# Antibody mutations against a SpoIIAA-like protein

The target is a SpoIIAA-like protein from Pontibacter: MVPEAPDYIVIKIKEEDKLLSNVWQRSVTSEEYRAGLSLVKQYLLQHDIHLWLADSRKLANVTFEDQQWLIKKLVPELLTSKLQKIARVMHADVFTYISFEQQMERAYQNHPILAETAQFTSVEAALSWLYLKG

The starting antibody Fv, numbered sequentially along each chain: VH: DVQLQESGPSLVKPSQTLSLTCSVTGDSVTRDFWSWIRKFPGNRLEYMGFVINDDNTFYNPSLKSRISITRDTSKNQYYLDLNSVTTEDTATYYCANLSLDYWGQGTLVTVSA VL: DIVLTQSPATLSVTPGNSVSLSCRASQSIFKSLHWYQQKSHESPRLLIKYANQLMSGIPSRFSGSGSGTDFTLSINSVETEDFGMYFCQQGISDFDTFGGGTKLEIK

In silico complex, binder last:
């Protein structure tokens, strides 16, 4: 199904697979980034999603503060949910002072994180990984 | 089933630190994330913040320089410290999980000389 | 900050009648609006999450509706145990906020 969403993000849900995919349509403001991700969280929880594919290839200029908000405000509730695997799709030339994985590790050190996360440069690779058992 | 119980002093003097403990039973404190909420006289609710770990917290901006939320996994507890209290901090304090679907019974703290 | 405005502040009702409680958000929160009940000397109790999802163990006379900025909690055939405070809450902005509450009391 394709639930309603703002014009800057498309969300698709495959209920039979408990898969949610979101595709950012353009660069967004911090307000749009946080609103869009909050909407994704709403659908992840409402549909008891196990597998999340976040296609962020069109995002640019996401600030460190926006990433910290995601990691500290949004992620905690997801980690207590049914979510099992999170795949991020990024351009191959993505960079940062601190990678997302390093920021997650710093925020959650000594905390059991039940969901696996991985980064990819293609949707096909991300989907293949998401559907792997175990 | 998860149960939460607040404990601490019922009376605190102005300028002192309000310190409360939330004891979690029926699940590990590491299974969820834990919040403090308060209700003022007149029935206004205020979300105070939550803790991921000692270095990673999310606090109400109105409290940011005064509040500390910590946890002790070995005791299955988490804590609220609110510094430099005034009579305006008189409220019933609740502990709750992050999604706010499990609440403690609340403890009234009065700030008075 | 997202401000939640609840109305009316007080609602008097005779048991057996139906009521609707309003919560309005200062900007769209999609369906990320939750409803709580708090009876005298009790802790808050989650009734409805995500505007319309009734929590397990909550009587079916409670229902929720709305999306965007305007939300409604409905109680069909109010019972004496339903009197108390009702709060809406949102968690979509940087920081969670609650509405000011509606007191449901016997008429």
């Amino acid at each position: 199904m394709v639930p309603e969403a703002p014009d800057y993000i498309v969300i698709k849900i495959k209920e039979e697979d408990k898969l949610l995919s979101n595709v950012w349509q353009r660069s967004v403001t911090s307000e749009e980034y946080r609103a869009g991700l909050s909407l994704v969280k709403q659908y992840l929880l409402q549909h008891d999603i196990h597998l999340w594919l976040a296609d962020s290839r069109k995002l640019a200029n996401v600030t460190f503060e926006d990433q910290q908000w995601l990691i500290k405000k949004l992620v905690p509730e997801l980690l207590t949910s049914k979510l099992q695997k999170i795949a991020r799709v990024m351009h191959a030339d993505v960079f940062t002072y601190i990678s997302f994985e390093q920021q997650m590790e710093r925020a959650y050190q000594n905390h059991p994180i039940l969901a696996e996360t991985a980064q990819f440069t293609s949707v096909e690779a991300a989907l293949s990984w998401l559907y792997l058992k175990g | 089933d998860v149960q939460l119980q607040e404990s601490g002093p019922s009376l605190v003097k102005p300028s002192q630190t309000l310190s409360l403990t939330c004891s979690v039973t029926g699940d590990s404190v590491t299974r969820d994330f834990w919040s403090w909420i308060r209700k003022f006289p007149g029935n206004r609710l205020e979300y105070m913040g939550f803790v991921i770990n000692d270095d990673n917290t999310f606090y109400n901006p109105s409290l940011k320089s005064r509040i500390s939320i910590t946890r002790d996994t070995s005791k299955n507890q988490y804590y609220l410290d609110l510094n430099s209290v005034t009579t305006e901090d008189t409220a019933t304090y609740y502990c709750a999980n992050l999604s706010l679907d499990y609440w403690g019974q609340g403890t009234l703290v009065t700030v008075s000389a | 900050d997202i401000v939640l405005t609840q109305s009316p502040a007080t609602l008097s009702v005779t048991p057996g009648n139906s009521v609707s409680l309003s919560c309005r958000a200062s900007q769209s929160i999609f369906k990320s609006l939750h409803w709580y009940q708090q009876k005298s000397h009790e802790s808050p109790r989650l009734l409805i999450k995500y505007a319309n999802q009734l929590m397990s163990g909550i009587p079916s006379r409670f229902s929720g509706s709305g999306s965007g900025t305007d939300f409604t909690l409905s109680i069909n055939s109010v019972e004496t145990e339903d009197f108390g405070m009702y709060f809406c809450q949102q968690g979509i902005s940087d920081f969670d906020t609650f509405g000011g509450g509606t007191k449901l009391e016997i008429k």

All structures and binding outcomes here are computed predictions, not measurements.

## 1. Heavy D32S, F33I and N56D

With heavy D32S, F33I and N56D, predicted binding appears greatly diminished. Originally, D32 rests against target T80, N56 against target A107, and the F33 ring against target P76, L79, T80, Y108 and H111. The mutant has no reliable pose, so losing that ring is only a plausible explanation.

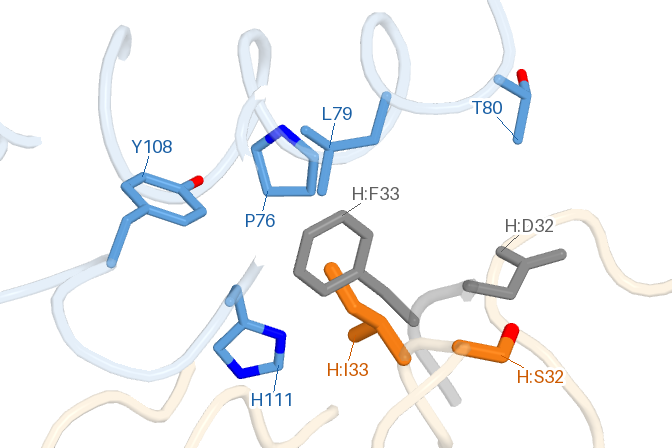
Heavy F33I and D32S near target P76, L79, T80, Y108 and H111, with old side chains gray, new ones orange and target residues blue. The close-ups each come from a single predicted structure, whose polar contacts are dashed; the text counts only contacts that most of the models share.

## 2. Light I92Y

In simulations, light I92Y is predicted to bind more favorably than the starting design. In CDR-L3, isoleucine packs only against target S38. Tyrosine keeps a backbone hydrogen bond there, spreads across target A35, S38 and L39, and hydrogen-bonds to A35's backbone. Its broad ring probably covers this helix better. Y92 is carried forward.

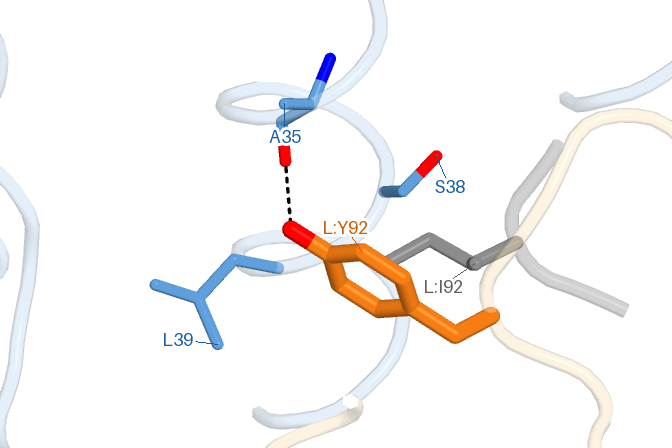
Light I92Y beside target A35, S38 and L39.

## 3. Heavy I52Y, light Y92I and D94L

Consider heavy I52Y with light Y92I and D94L: they are predicted to hurt binding badly. They enlarge a residue nestled against target K72, P76 and Y108, undo the tyrosine gain, and remove the charge pairing with target R34. No dependable pose emerges to apportion blame.

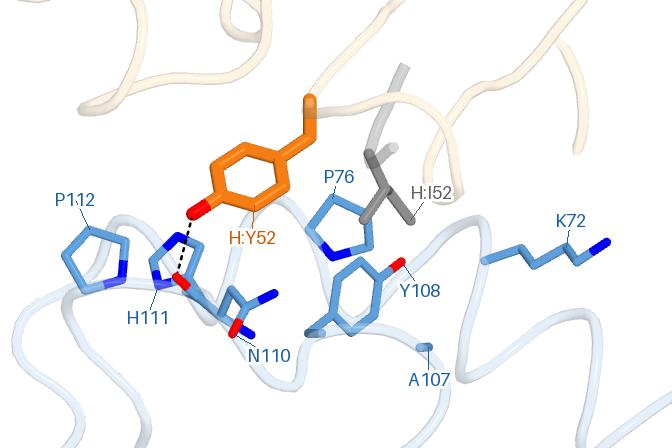
Heavy I52Y near target K72, P76, Y108 and H111.

## 4. Heavy N53L, light F30Y and Y92N

With heavy N53L and light F30Y and Y92N, modelled binding falls sharply. Heavy L53 trades a hydrogen bond to target A107's backbone for packing on target H111. Light Y30 keeps target L39 but loses E4, while the small light N92 only grazes the helix that tyrosine covered. Any of these losses could contribute.

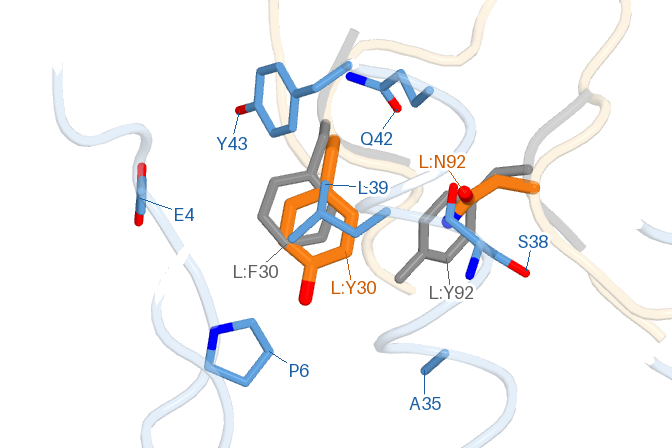
Light Y92N and F30Y near target E4, A35, S38 and L39.

## 5. Light F30V and G91D

The light F30V and G91D mutant is predicted to bind more favorably than the best design so far. In CDR-L1, the compact V30 gives up target E4 and packs against A35 and L39. Position 91 loses its backbone hydrogen bond to target K41 and brings a negative charge near target E77, normally a liability. However, E77 gains a hydrogen bond from heavy S99 and a salt bridge with light K49, which may compensate. Both mutations stay, though their effects cannot be separated.

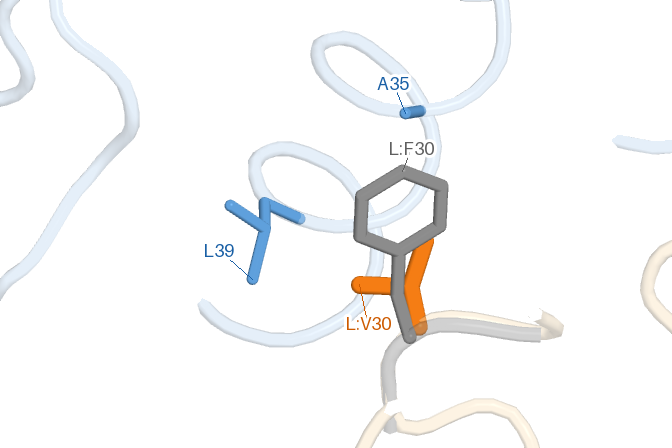
Light F30V beside target A35 and L39, with the old binder laid onto the new pose.

## 6. Light Y50T

Next comes light Y50T, which is predicted to hurt binding. The CDR-L2 tyrosine lies against target Q42 and L45, whereas threonine reaches only Q42; light V30 also loses target L39. The shorter side chain probably leaves this helix underpacked, and Y50 remains.

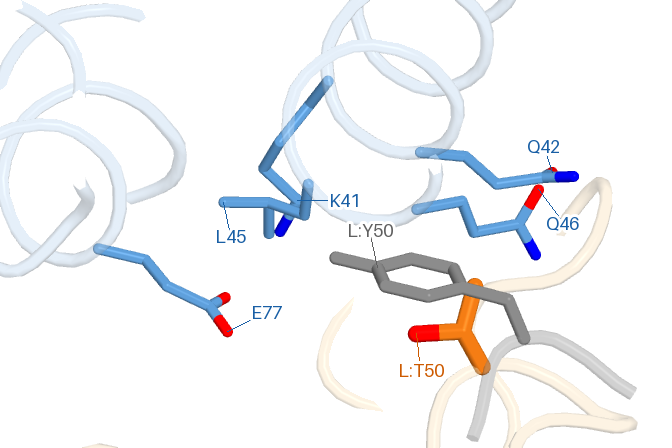
Light Y50T near target Q42, L45 and Q46.

## 7. Heavy D32N and light Q53S

With heavy D32N and light Q53S, predicted binding appears essentially unaffected. Heavy N32 loosens its contact with target T80, while light S53 replaces packing against target Q46 with a hydrogen bond. These exchanges may be minor or may cancel. Neither is adopted here.

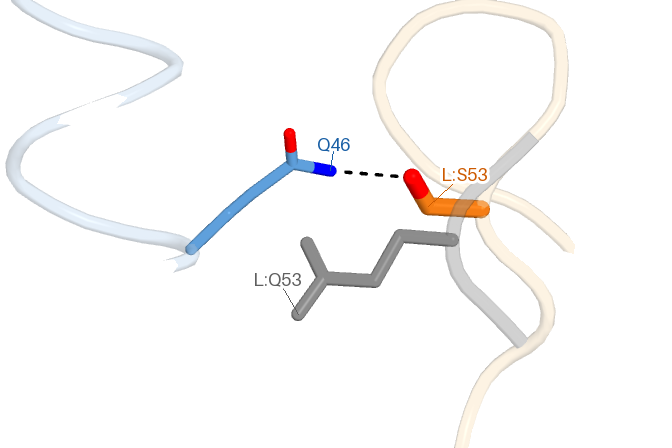
Light Q53S beside target Q46.

## 8. Heavy T30A, D32N and D55R

In simulations, the heavy T30A, D32N and D55R mutant is predicted to bind about as favorably as the best design so far. Position 30 skims target H111 and P112 either way, and N32 keeps target T80. Unlike the aspartate, R55 reaches target Q109 with a hydrogen bond, but the set brings no net gain and is dropped.

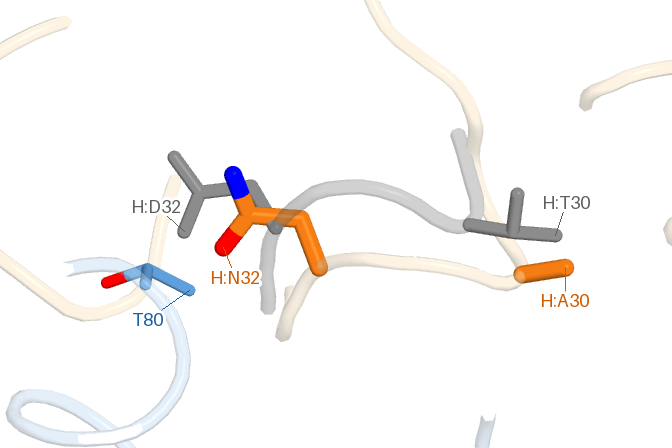
Heavy T30A and D32N, with target T80.

## 9. Heavy F33Y, light Y92F and D94E

Take heavy F33Y with light Y92F and D94E: they are expected to hurt binding severely. Heavy Y33 gains a hydrogen bond to target H111 but loses Y108. Light F92 retains its packing but lacks the hydroxyl to bond with target A35. Light E94, though still negative, loses the salt bridge to target R34. Even conservative substitutions seem able to upset the geometry.

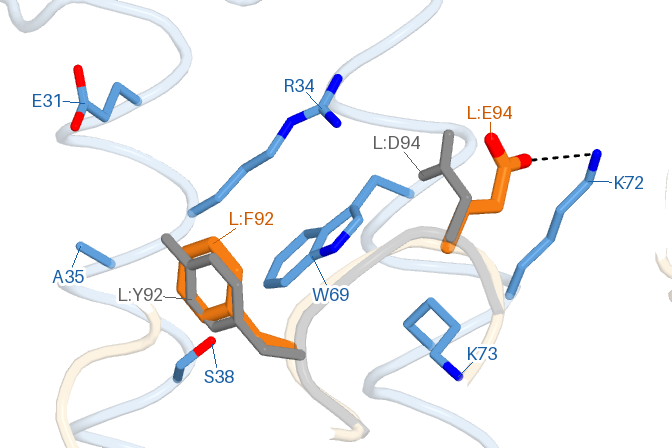
Light Y92F and D94E near target R34, A35, S38 and W69.

## 10. Light Y50R

With light Y50R, predicted binding appears greatly diminished, and no trustworthy pose is found. A flexible, charged arginine is probably a poor substitute for a flat ring against target Q42 and L45. As with threonine, the tyrosine is preferred.

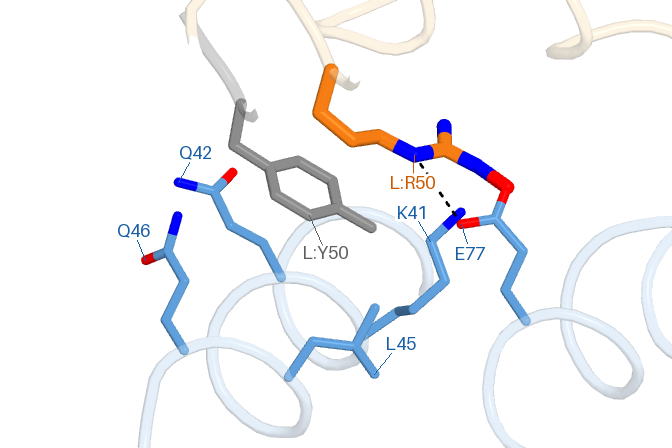
Light Y50R near target K41, Q42, L45 and Q46.

## 11. Heavy F33I, light D91S and Y92G

The mutant with heavy F33I and light D91S and Y92G is computed to bind far less favorably than the best design so far. Serine removes the like charge near target E77, but the other mutations strip the rings covering target P76 and A35. That loss may dominate, although no convincing pose is available to check.

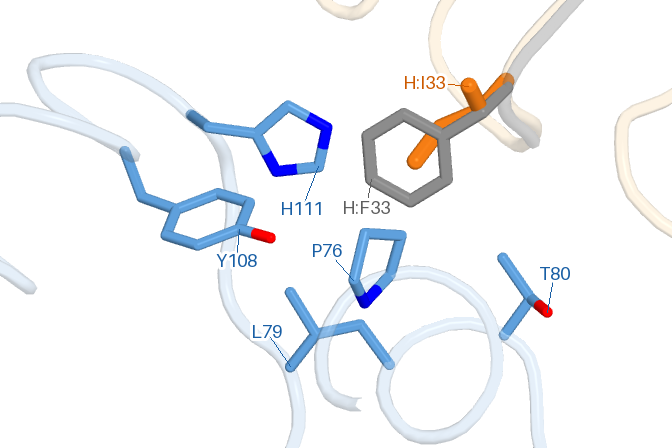
Heavy F33I near target P76, L79, T80, Y108 and H111, with the mutant laid onto the earlier design's pose.

## 12. Heavy D32N, light Y50N and F95Y

Now for heavy D32N with light Y50N and F95Y, which are predicted to hurt binding. Heavy N32 eases off target T80, light position 95 remains marginal to target K73, and heavy L98 and S99 lose target E77. Light N50 keeps target Q42 but misses L45, echoing threonine and making it the likeliest cause.

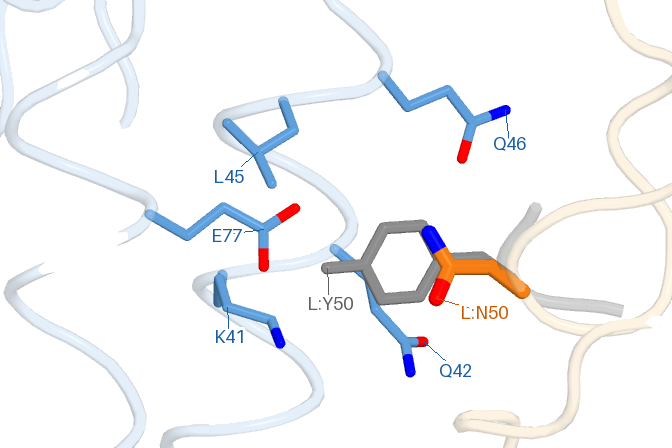
Light Y50N near target Q42, L45 and Q46.

## 13. Light Y50L, Y92N and D94E

With light Y50L, Y92N and D94E, computed binding drops steeply. Both tyrosines lose their rings, and the partner of target R34 is lengthened. Without a credible pose, the individual effects remain unknown.

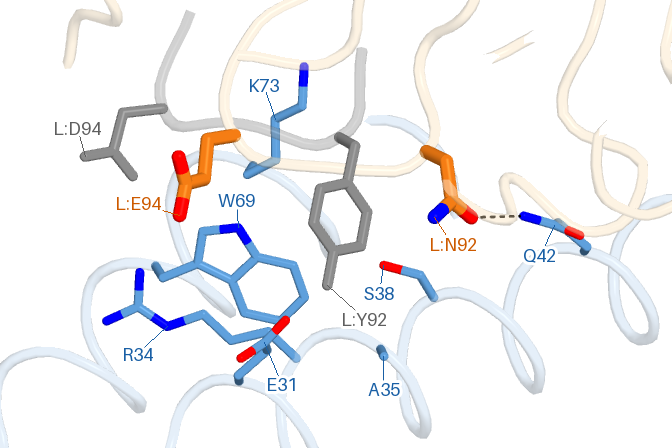
Light Y92N and D94E near target R34, A35, S38 and W69.

## 14. Heavy D32N, light K31T and Q53S

In simulations, the mutant with heavy D32N and light K31T and Q53S is predicted to bind more favorably than the best design so far. Heavy N32 again only brushes target T80, and light S53 again hydrogen-bonds to target Q46. Those mutations were neutral together in mutant 7, which points to K31T in this setting. Lysine merely packs against target Q42, while threonine's short hydroxyl-bearing side chain allows a hydrogen bond. All three are carried forward.

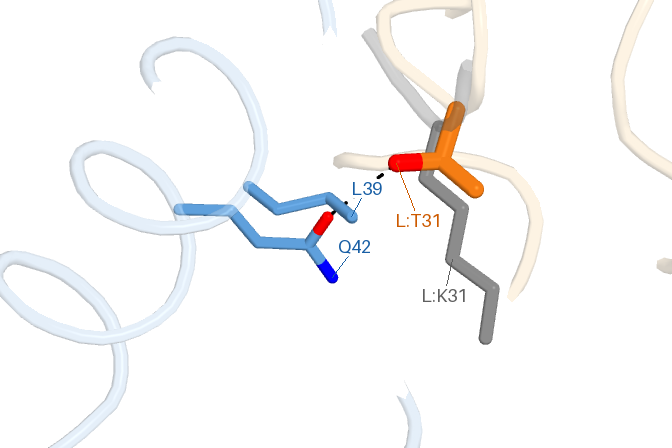
Light K31T near target L39 and Q42.

## 15. Heavy T30A and D54E, light S93A

Turning to heavy T30A and D54E with light S93A, they leave predicted binding about the same. Heavy A30 loses a backbone hydrogen bond to target H111, and heavy position 54 still makes no lasting contact. Light A93 keeps its bond to target K73, which uses the binder's backbone and needs no hydroxyl. None is retained.

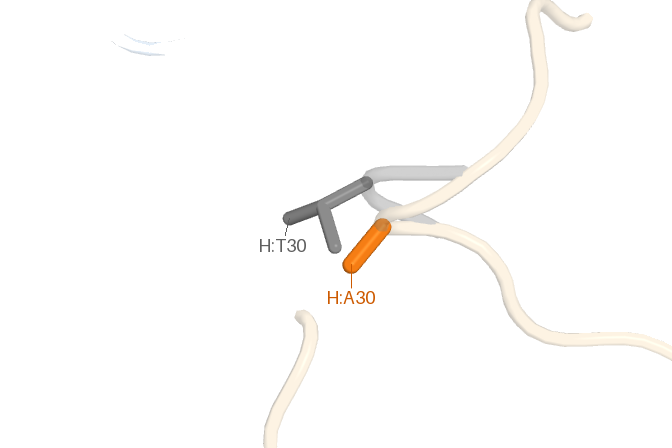
Heavy T30A, with no target residue close enough to draw.

## 16. Heavy N32T and I52W, light Y92I

With heavy N32T and I52W and light Y92I, predicted binding appears diminished. Heavy T32 stays peripheral, and heavy W52 adds target H111 to its Y108 contact. Light I92 loses target R34, and neighboring light D91 and S93 lose their backbone bonds to target K73. This fits the earlier preference for tyrosine.

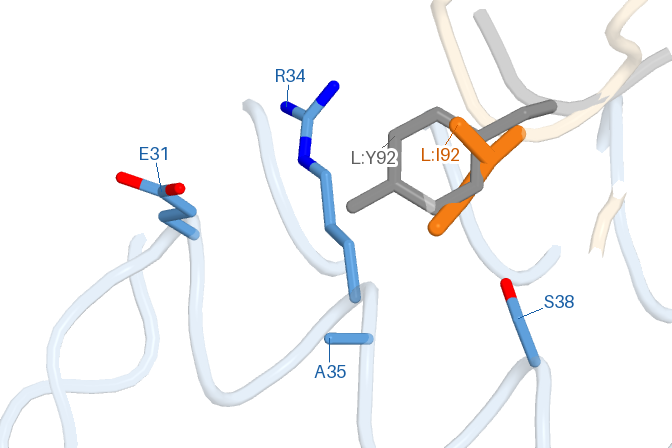
Light Y92I near target R34, A35 and S38.

## 17. Heavy R31S and N32Y, light V30M

The mutant with heavy R31S and N32Y and light V30M is expected to bind far less favorably than the best design so far. Both heavy positions remain at the fringe near target T80. Light M30 keeps target A35 but loses L39, and light Y92 loses target R34 and W69. The longer methionine may disturb its neighbor, though these contacts only partly explain so large a drop.

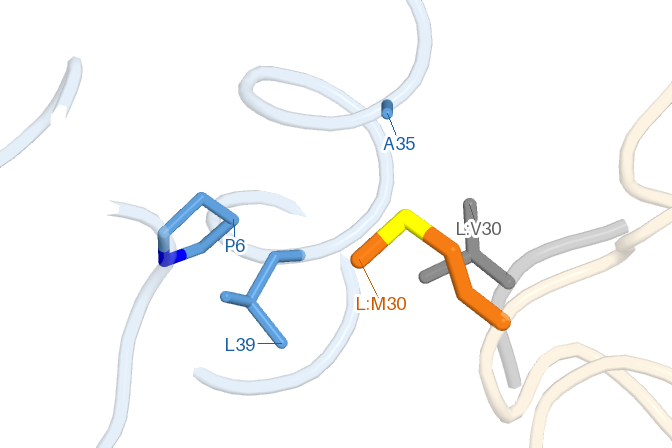
Light V30M near target P6, A35 and L39.

## What the target wants

The overall best design is mutant 14, predicted to bind far better than the start. It carries heavy D32N and light F30V, K31T, Q53S, G91D and I92Y: VH: DVQLQESGPSLVKPSQTLSLTCSVTGDSVTRNFWSWIRKFPGNRLEYMGFVINDDNTFYNPSLKSRISITRDTSKNQYYLDLNSVTTEDTATYYCANLSLDYWGQGTLVTVSA VL: DIVLTQSPATLSVTPGNSVSLSCRASQSIVTSLHWYQQKSHESPRLLIKYANSLMSGIPSRFSGSGSGTDFTLSINSVETEDFGMYFCQQDYSDFDTFGGGTKLEIK

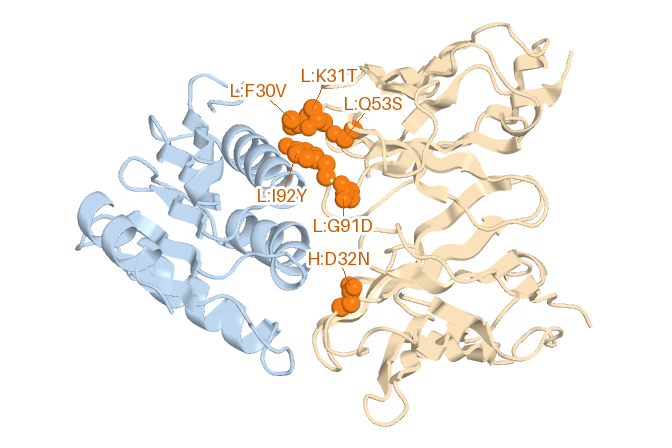
The final complex, with the target pale blue, the binder pale orange and side chains that differ from the start as orange spheres.

The predictions favor aromatic rings lying across the target's helices: light Y92 on R34, A35 and S38, and light Y50 along Q42 and Q46. Heavy F33 covers the patch around target P76 and Y108, though it is only ever changed alongside other residues.

Around these rings, the models favor compact side chains: light V30 against target A35 and L39, and light T31 bonding to target Q42, with light S53 tolerated at target Q46. Light D94 and D96 supply negative partners for target R34 and K73. Heavy positions 30, 54 and 55 appear more forgiving.

The predictions argue against replacing either light-chain tyrosine with a smaller or charged residue, and suggest caution in altering heavy F33 or light D94, or enlarging heavy I52.